# Minibinder design against a Bacteroidota STAS-like domain-containing protein

Target sequence: MILNISTVINQSNAISHSDGLRLYDYVITNLKGKDFILSFGGINRVSTAFLNASIGKLFVDGYFSESFIDKTSTKEIILKKIESVISNAKNPDIYNQAVNDAQQFC

Starting binder: SNEAFYGMSKNQIALVILLDKASELKKRIRKALKKAKSKKKIRQLKRLLRLAEEIEDKMVENEDQVDAYILVIYAKTLKNFFKELDEIKAQ

Structure prediction before any mutation:
Amino acid sequence: MILNISTVINQSNAISHSDGLRLYDYVITNLKGKDFILSFGGINRVSTAFLNASIGKLFVDGYFSESFIDKTSTKEIILKKIESVISNAKNPDIYNQAVNDAQQFC
Amino acid sequence: SNEAFYGMSKNQIALVILLDKASELKKRIRKALKKAKSKKKIRQLKRLLRLAEEIEDKMVENEDQVDAYILVIYAKTLKNFFKELDEIKAQ
Repeated sequence: MILNISTVINQSNAISHSDGLRLYDYVITNLKGKDFILSFGGINRVSTAFLNASIGKLFVDGYFSESFIDKTSTKEIILKKIESVISNAKNPDIYNQAVNDAQQFC
Repeated sequence: SNEAFYGMSKNQIALVILLDKASELKKRIRKALKKAKSKKKIRQLKRLLRLAEEIEDKMVENEDQVDAYILVIYAKTLKNFFKELDEIKAQ
């Protein structure tokens, strides 16, 4: 099964951490224990924030590996960001205090 | 809970929060556009949406190179855009 990220988030840009969590929640709710491939077809721009909340979290929680990405439809810059996110996810750091401090900017 | 900030500095986490705020702002502007009836209000909202998209693009472009100074600029800019949205809606 090929899952189009642009369809799940209903957007052509995958930028926010919140939208990444929406993709994560969709996958664990609907595709847990099934074979699937993620497609970035129709996605123009991707942030590290989105990828951490989606692919990084799926990887850490044991639902994902790099073989689950449709590399033929994915821009090289996005593939490089995914590689970096998975590399960092192998050594996860969680900074709850930093999140609290950051919320004061708004 | 585990919020998925792998390999991120405090400044990068702050930027993640600002990107979420930009996404919220764009959602509110688009909602206001659906309700707007005057050409003036529609032009103002479209301009503001373009500005919100521009700051979002800048934040993504520079996501690896953020310091406290630029974060303050981004935060103040977004705060002003939220205020400007409220002013347009009150017209």

All structures and binding effects described here came from computational prediction, and none was measured.

## The helices and their flanking loops

Trial 1 made K26F/D57K in the starting binder. K26, on helix 1, had no lasting contact with the target, while D57, on helix 2, lay against target R45 and formed a salt bridge with it. Predicted binding was stronger than at the start, and the variant became the parent sequence. F26 made no lasting contact either, the new lysine stayed against R45 without the bridge, and binder F5 reached target Y95. Trading an ion pair for like charges does not explain the gain, and neither mutation was tried alone.

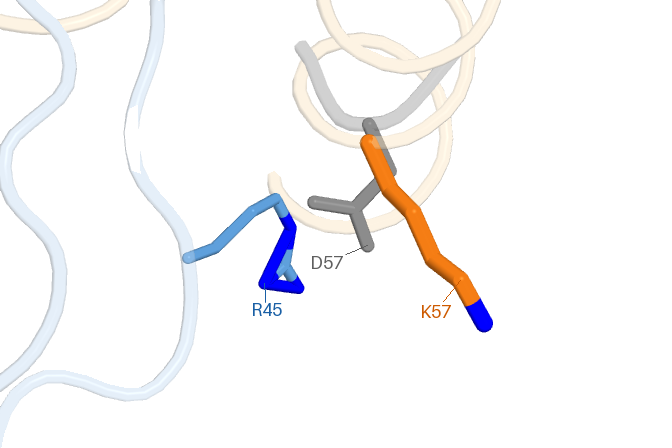
D57K beside target R45, with the old side chain in gray, the new one in orange and target residues in blue. The close-ups each come from a single predicted structure, whose polar contacts are dashed; the description keeps to bonds found in a majority of the models.

Trial 2 made Y6N in the binder's N-terminal loop. The tyrosine nestled among target N52, G56, K57, V60, N88 and A89, and its backbone hydrogen-bonded to N52. The mutation was predicted to impair binding severely. No reliable placement on the target emerged, probably because a small, polar asparagine could not fill the space the aromatic ring had occupied.

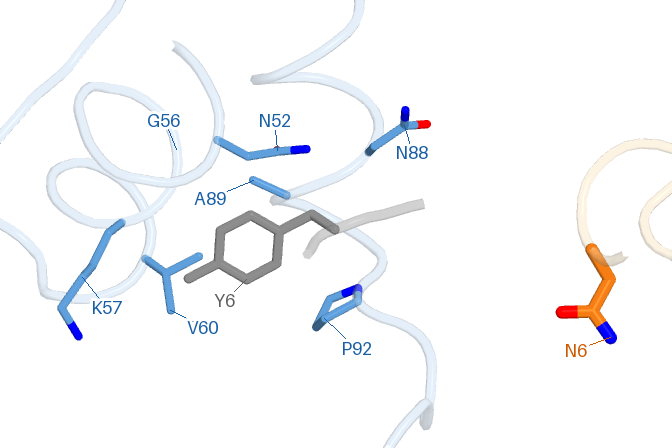
Y6N overlaid on the parent's pose, with target N52, G56, K57, V60, N88, A89 and P92.

Trial 3 made L71Y on helix 3, where the leucine rested against target F105. Modelled engagement with the target faded. Y71 did not keep that contact. Binder M8 gained target A49, but F5, A14 and V16 lost target Y95, A102 and A49, respectively. The bulkier, more polar tyrosine may have fitted poorly and disturbed the neighboring packing.

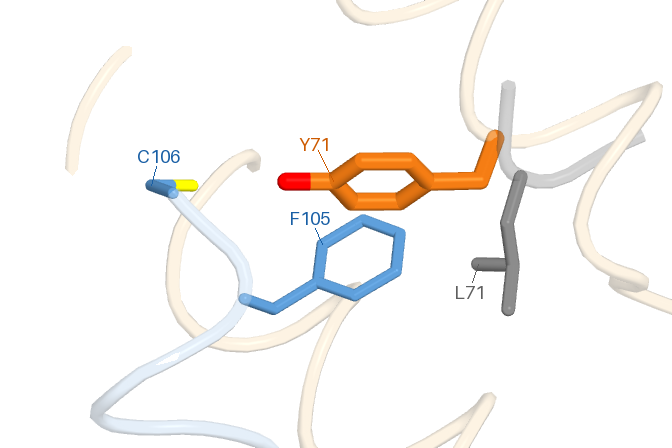
L71Y with target F105 and C106.

Trial 4 made A4S/K10P/N62H. Binder A4 touched target K57 and hydrogen-bonded through its backbone to target H17. K10 met target A98 and formed a salt bridge with D101, while N62 had no regular partner. The computed verdict was strongly detrimental. S4 touched target A53 instead, P10 kept only A98, H62 found no partner, and binder F5 lost target Y95. The missing polar bonds or proline's rigidity could have contributed, but the effects were not separated.

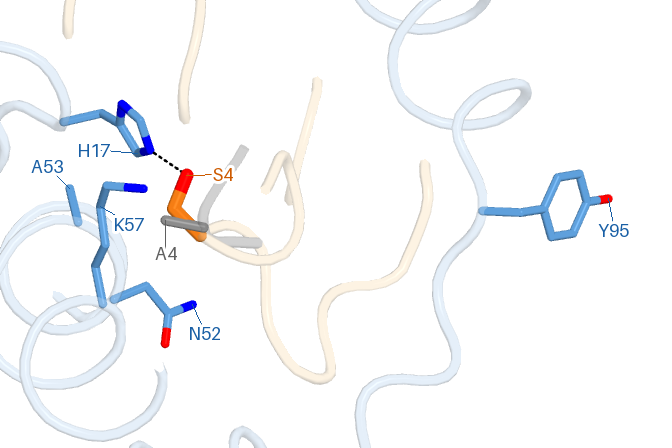
A4S with target H17, N52, A53, K57 and Y95.

Trial 5 made E63R in the loop after helix 2. The glutamate lay against target S47 and T48, hydrogen-bonded to both the backbone and side chain of T48, and formed a salt bridge with K81. The variant was predicted to bind far less avidly than the parent sequence. Its position on the target was uncertain. The site appeared suited to a carboxylate, whereas arginine would be a poor hydrogen-bond acceptor and would bring positive charge toward K81.

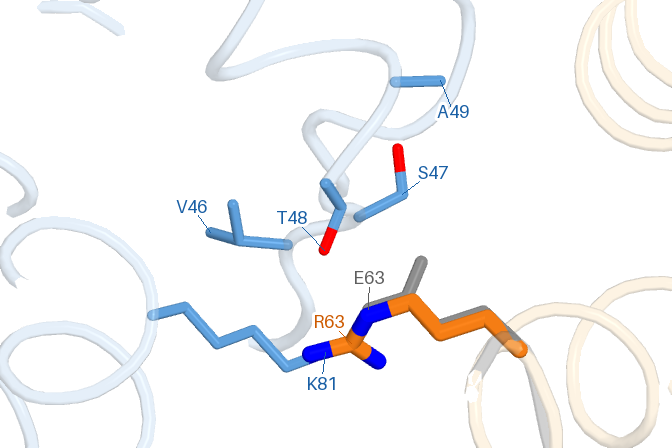
E63R overlaid on the parent's pose, with target V46, S47, T48, A49 and K81.

Trial 6 made E56I on helix 2, where the glutamate leaned on target I15. Predicted binding strength rose, and this variant became the parent sequence. I56 kept the contact, while binder S23 joined it at I15 and hydrogen-bonded to target Q11. Binder M8 gained target A49, although A4 lost its bond to target H17, and F5 and K10 lost target V99 and A98. A nonpolar side chain probably covered I15 better than a charged one, which is costly to shield from water.

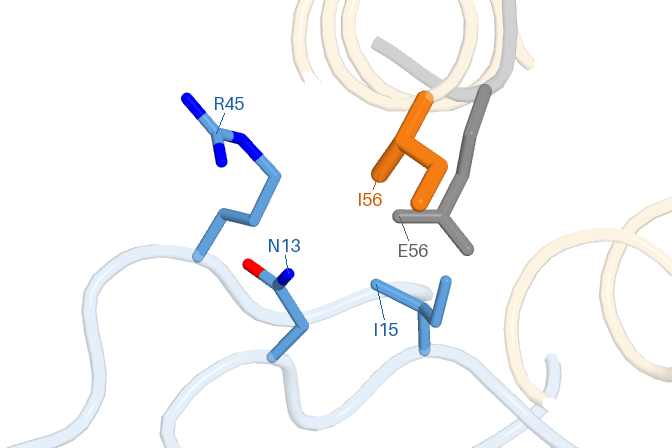
E56I with target N13, I15 and R45.

## The N-terminal loop and the polar contacts

Trial 7 made Y6F/Q12I. Y6 sat in its site beside target N52, G56, V60, N88 and A89, while Q12, on helix 1, held no target contact. The pair was predicted to impair binding severely. F6 was out of that site and only grazed target A98, and I12 made no contact. Binder M8 lost target T48 and A49, and binder V60 lost target S47. The tyrosine hydroxyl may have mattered, but Q12I could also have been responsible.

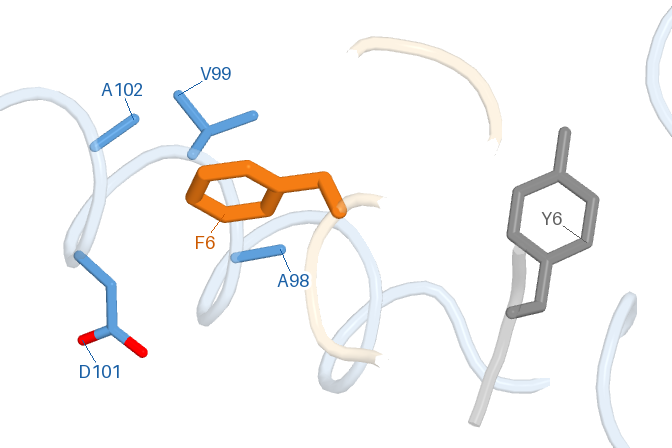
Y6F with the parent overlaid on the variant's pose, showing target A98, V99, D101 and A102.

Trial 8 made F5Y, at a loop residue whose ring rested on target H17. Modelled engagement remained about steady, and the mutation was not carried forward. Y5 kept H17 and added target Y95 and V99, while binder K10 reached target A98 and D101, and binder I13 reached A98. Either ring seemed to serve here, and the extra contacts brought no clear benefit.

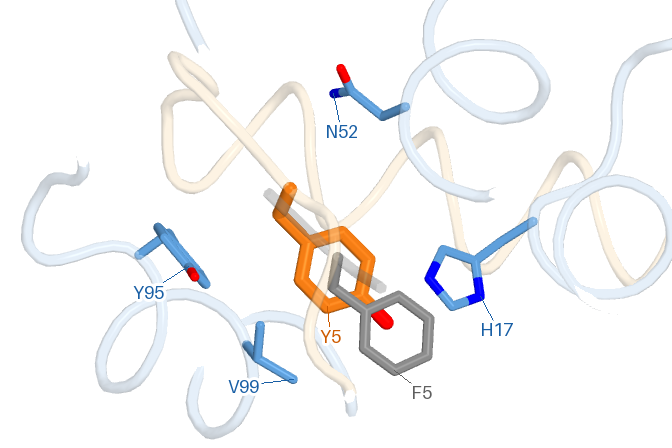
F5Y with target H17, N52, Y95 and V99.

Trial 9 made F26R/E53Q. F26 only brushed target N13, whereas E53, on helix 2, hydrogen-bonded to N13 and formed a salt bridge with target R45. The computed verdict was strongly detrimental. R26 hydrogen-bonded to target Q11, but Q53 held neither former partner. Binder S23 lost target Q11 and I15, and K27 lost Q11, despite some new packing by binder F5, I13 and I17. Neutralizing the acid beside R45 was a plausible cause, though F26R may have shared the blame.

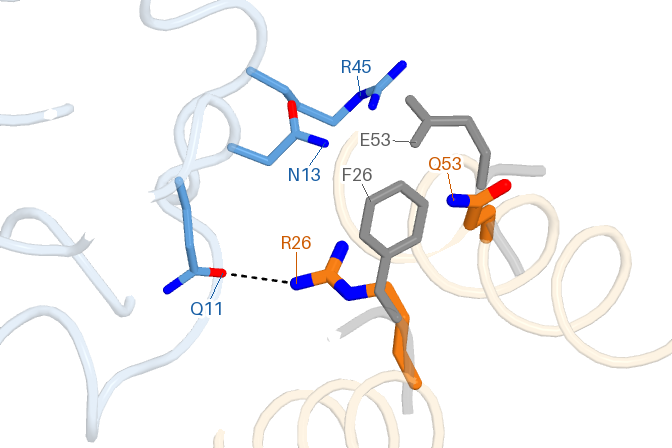
E53Q and F26R with target Q11, N13 and R45.

Trial 10 made F5N/E53R/E63R. F5 touched target H17, E53 bonded to target N13 and R45, and E63 engaged target S47, T48 and K81. The variant was expected to bind much less avidly than the parent sequence. The prediction could not settle on a binding arrangement. Both arginines replaced acids that had faced positive target residues, and E63R alone had already been very damaging, so little could be learned about the other mutations.

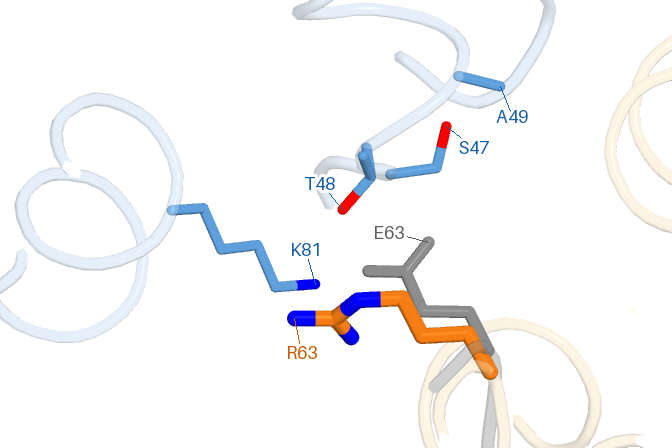
E63R overlaid on the parent's pose, with target S47, T48, A49 and K81.

## Helix 1 and the N-terminus

Trial 11 made L15F, at a helix 1 position with no persistent target contact. Predicted binding strength fell far below that of the parent sequence. F15 did not engage the target either, yet binder Y6 lost its backbone bond to target N52, and M8 lost target T48 and A49. The effect looked indirect, perhaps because the larger ring altered the binder's own packing and displaced its N-terminal loop.

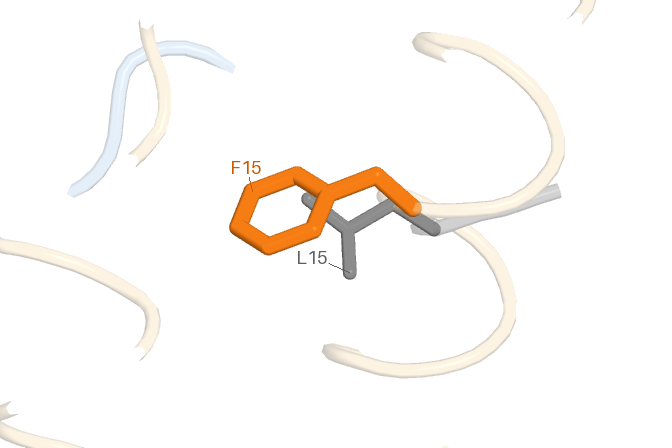
L15F, with no target residue near enough to be drawn.

Trial 12 made S1T at the binder's first residue, which had no regular target partner. The mutation left predicted binding essentially unmoved and was not kept. T1 also stayed free, although binder F5 and I13 picked up target V99 and A102. A conservative change at a loose chain end probably had little to influence.

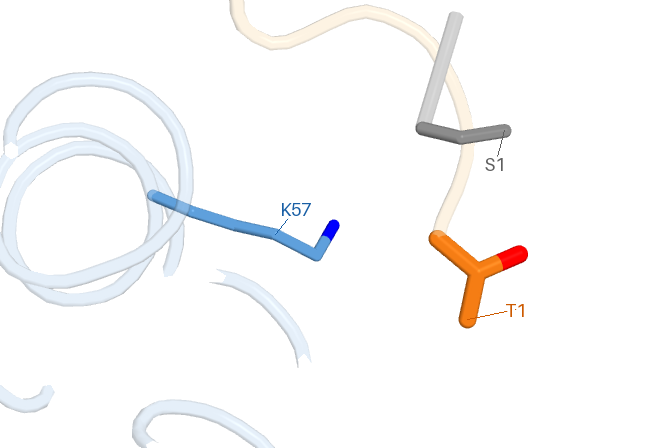
S1T with the parent overlaid on the variant's pose, showing target K57.

## The sites around target N52, S18 and R45

Trial 13 made Y6K/D20E/K57D. Y6 occupied its site by target N52. D20, on helix 1, hydrogen-bonded to the backbone of target H17 and S18 and to the S18 side chain, and binder K57 lay against target R45. Modelled engagement faded sharply. The binder shifted, leaving K6 only skimming target Q97 and D101, while F5 lost target H17 and M8 lost target T48 and A49. E20 preserved the hydrogen bonds and added target S16, and D57 restored the R45 salt bridge. Loss of the tyrosine was therefore the likeliest cause, though it was not isolated here.

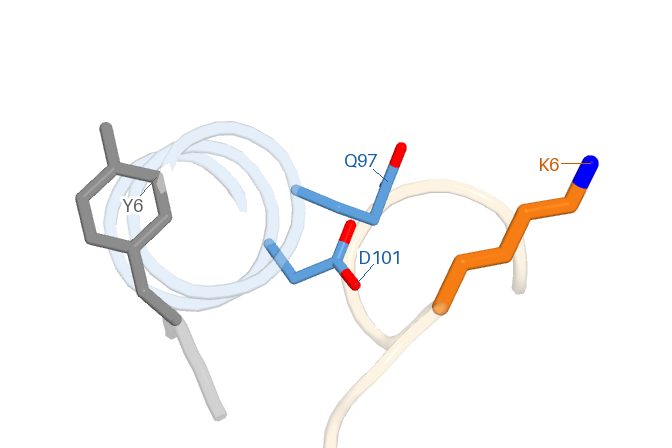
Y6K with the parent overlaid on the variant's pose, showing target Q97 and D101.

Trial 14 made I17V/K27R/E53D. Binder I17 had no lasting target contact at this stage. K27 touched target Q11 and formed a salt bridge with D19, close to the like-charged R22, while E53 bonded to target N13 and R45. The computed verdict was beneficial, and the variant became the parent sequence. R27 kept the D19 bridge and its proximity to R22, and exchanged Q11 for a hydrogen bond to the backbone of target I9. D53 retained only the R45 bridge, V17 remained free, and binder I13 gained target A102. Arginine's extra hydrogen-bond donors may have helped, but no single mutation could be credited.

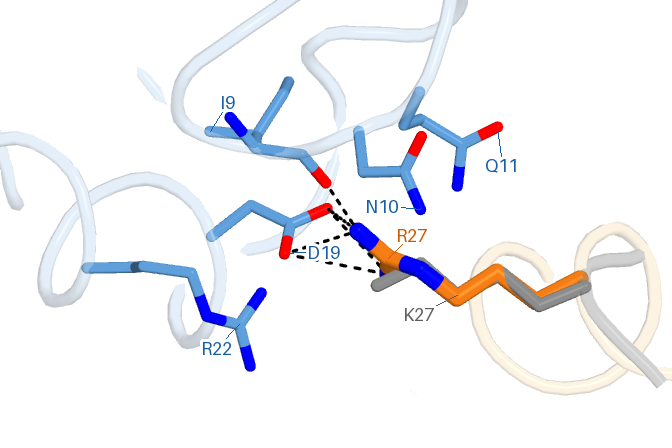
K27R with target I9, N10, Q11, D19 and R22.

Trial 15 made Y6N/E63S. Y6 filled its usual site, now also touching target Y95, and E63 engaged target S47, T48 and K81. The variant was predicted to bind far less avidly than the parent sequence. The binder moved, neither new residue held a target contact, and F5 and M8 lost their partners. Y6N had been very damaging alone, so the cost of E63S remained unknown, although serine could not replace a salt bridge.

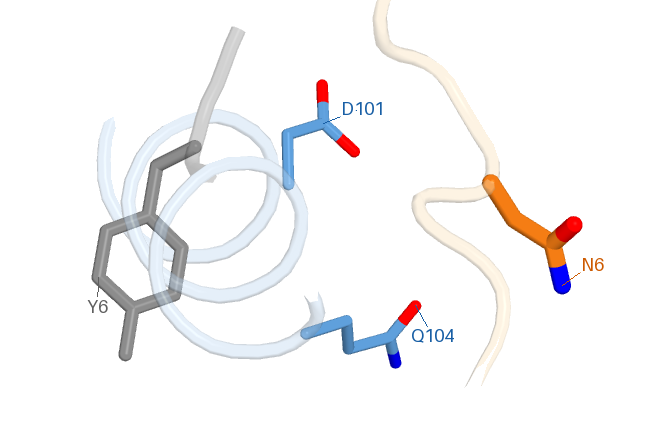
Y6N with the parent overlaid on the variant's pose, showing target D101 and Q104.

Trial 16 made A4Q/F26I/I56Q. Binder A4 touched target A53, F26 lightly brushed target Q11, S12 and N13, and I56 covered target I15. Predicted binding strength was much lower than for the parent sequence. Q4 added target K57 and a backbone bond to N52, Q56 kept I15 and hydrogen-bonded to target R45, and binder E3 formed a salt bridge with target K57. However, I26 touched nothing consistently, binder Y6 stopped packing against N52, and S23 lost target Q11 and I15. Returning a polar residue to I15 may have hurt, in keeping with trial 6, but the other mutations could not be excluded.

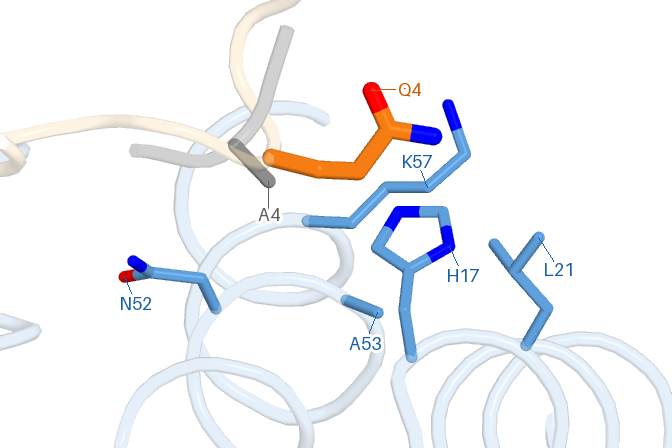
A4Q with target H17, L21, N52, A53 and K57.

## The interface as a whole

The best design came from trial 14 and carried I17V/K26F/K27R/E53D/E56I/D57K. It was predicted to bind far better than the starting binder, with a confidently modelled interface.

Final binder: SNEAFYGMSKNQIALVVLLDKASELFRRIRKALKKAKSKKKIRQLKRLLRLADEIIKKMVENEDQVDAYILVIYAKTLKNFFKELDEIKAQ

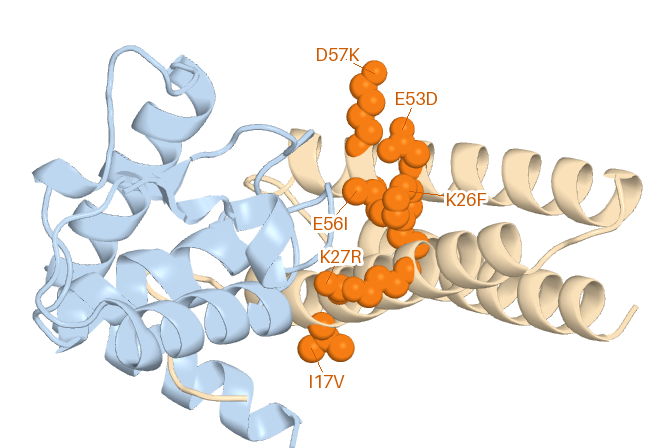
The final complex, with the target in pale blue, the binder in pale orange and side chains that differ from the start as orange spheres.

The predictions favored two anchors above all: tyrosine at binder position 6, in the site around target N52, G56 and N88, and glutamate at 63, facing target T48 and K81. Every variant that replaced either fared much worse, and Y6N and E63R did so alone.

Between these sites and target R45, the models favored nonpolar cover for target I15, supplied by binder I56 with L19 and V60. They also supported an acid at binder 53 for target R45 and a basic residue at 27 for target D19, though these were changed only in combinations. Binder D20 held the backbone of target H17 and S18, and either phenylalanine or tyrosine at 5 suited H17. A salt bridge from binder 57 appeared dispensable.

The predictions argued against positive charge facing target K81, a larger aromatic in place of binder L15 or L71, and accepting new polar bonds at the expense of the packing around Y6 and target I15.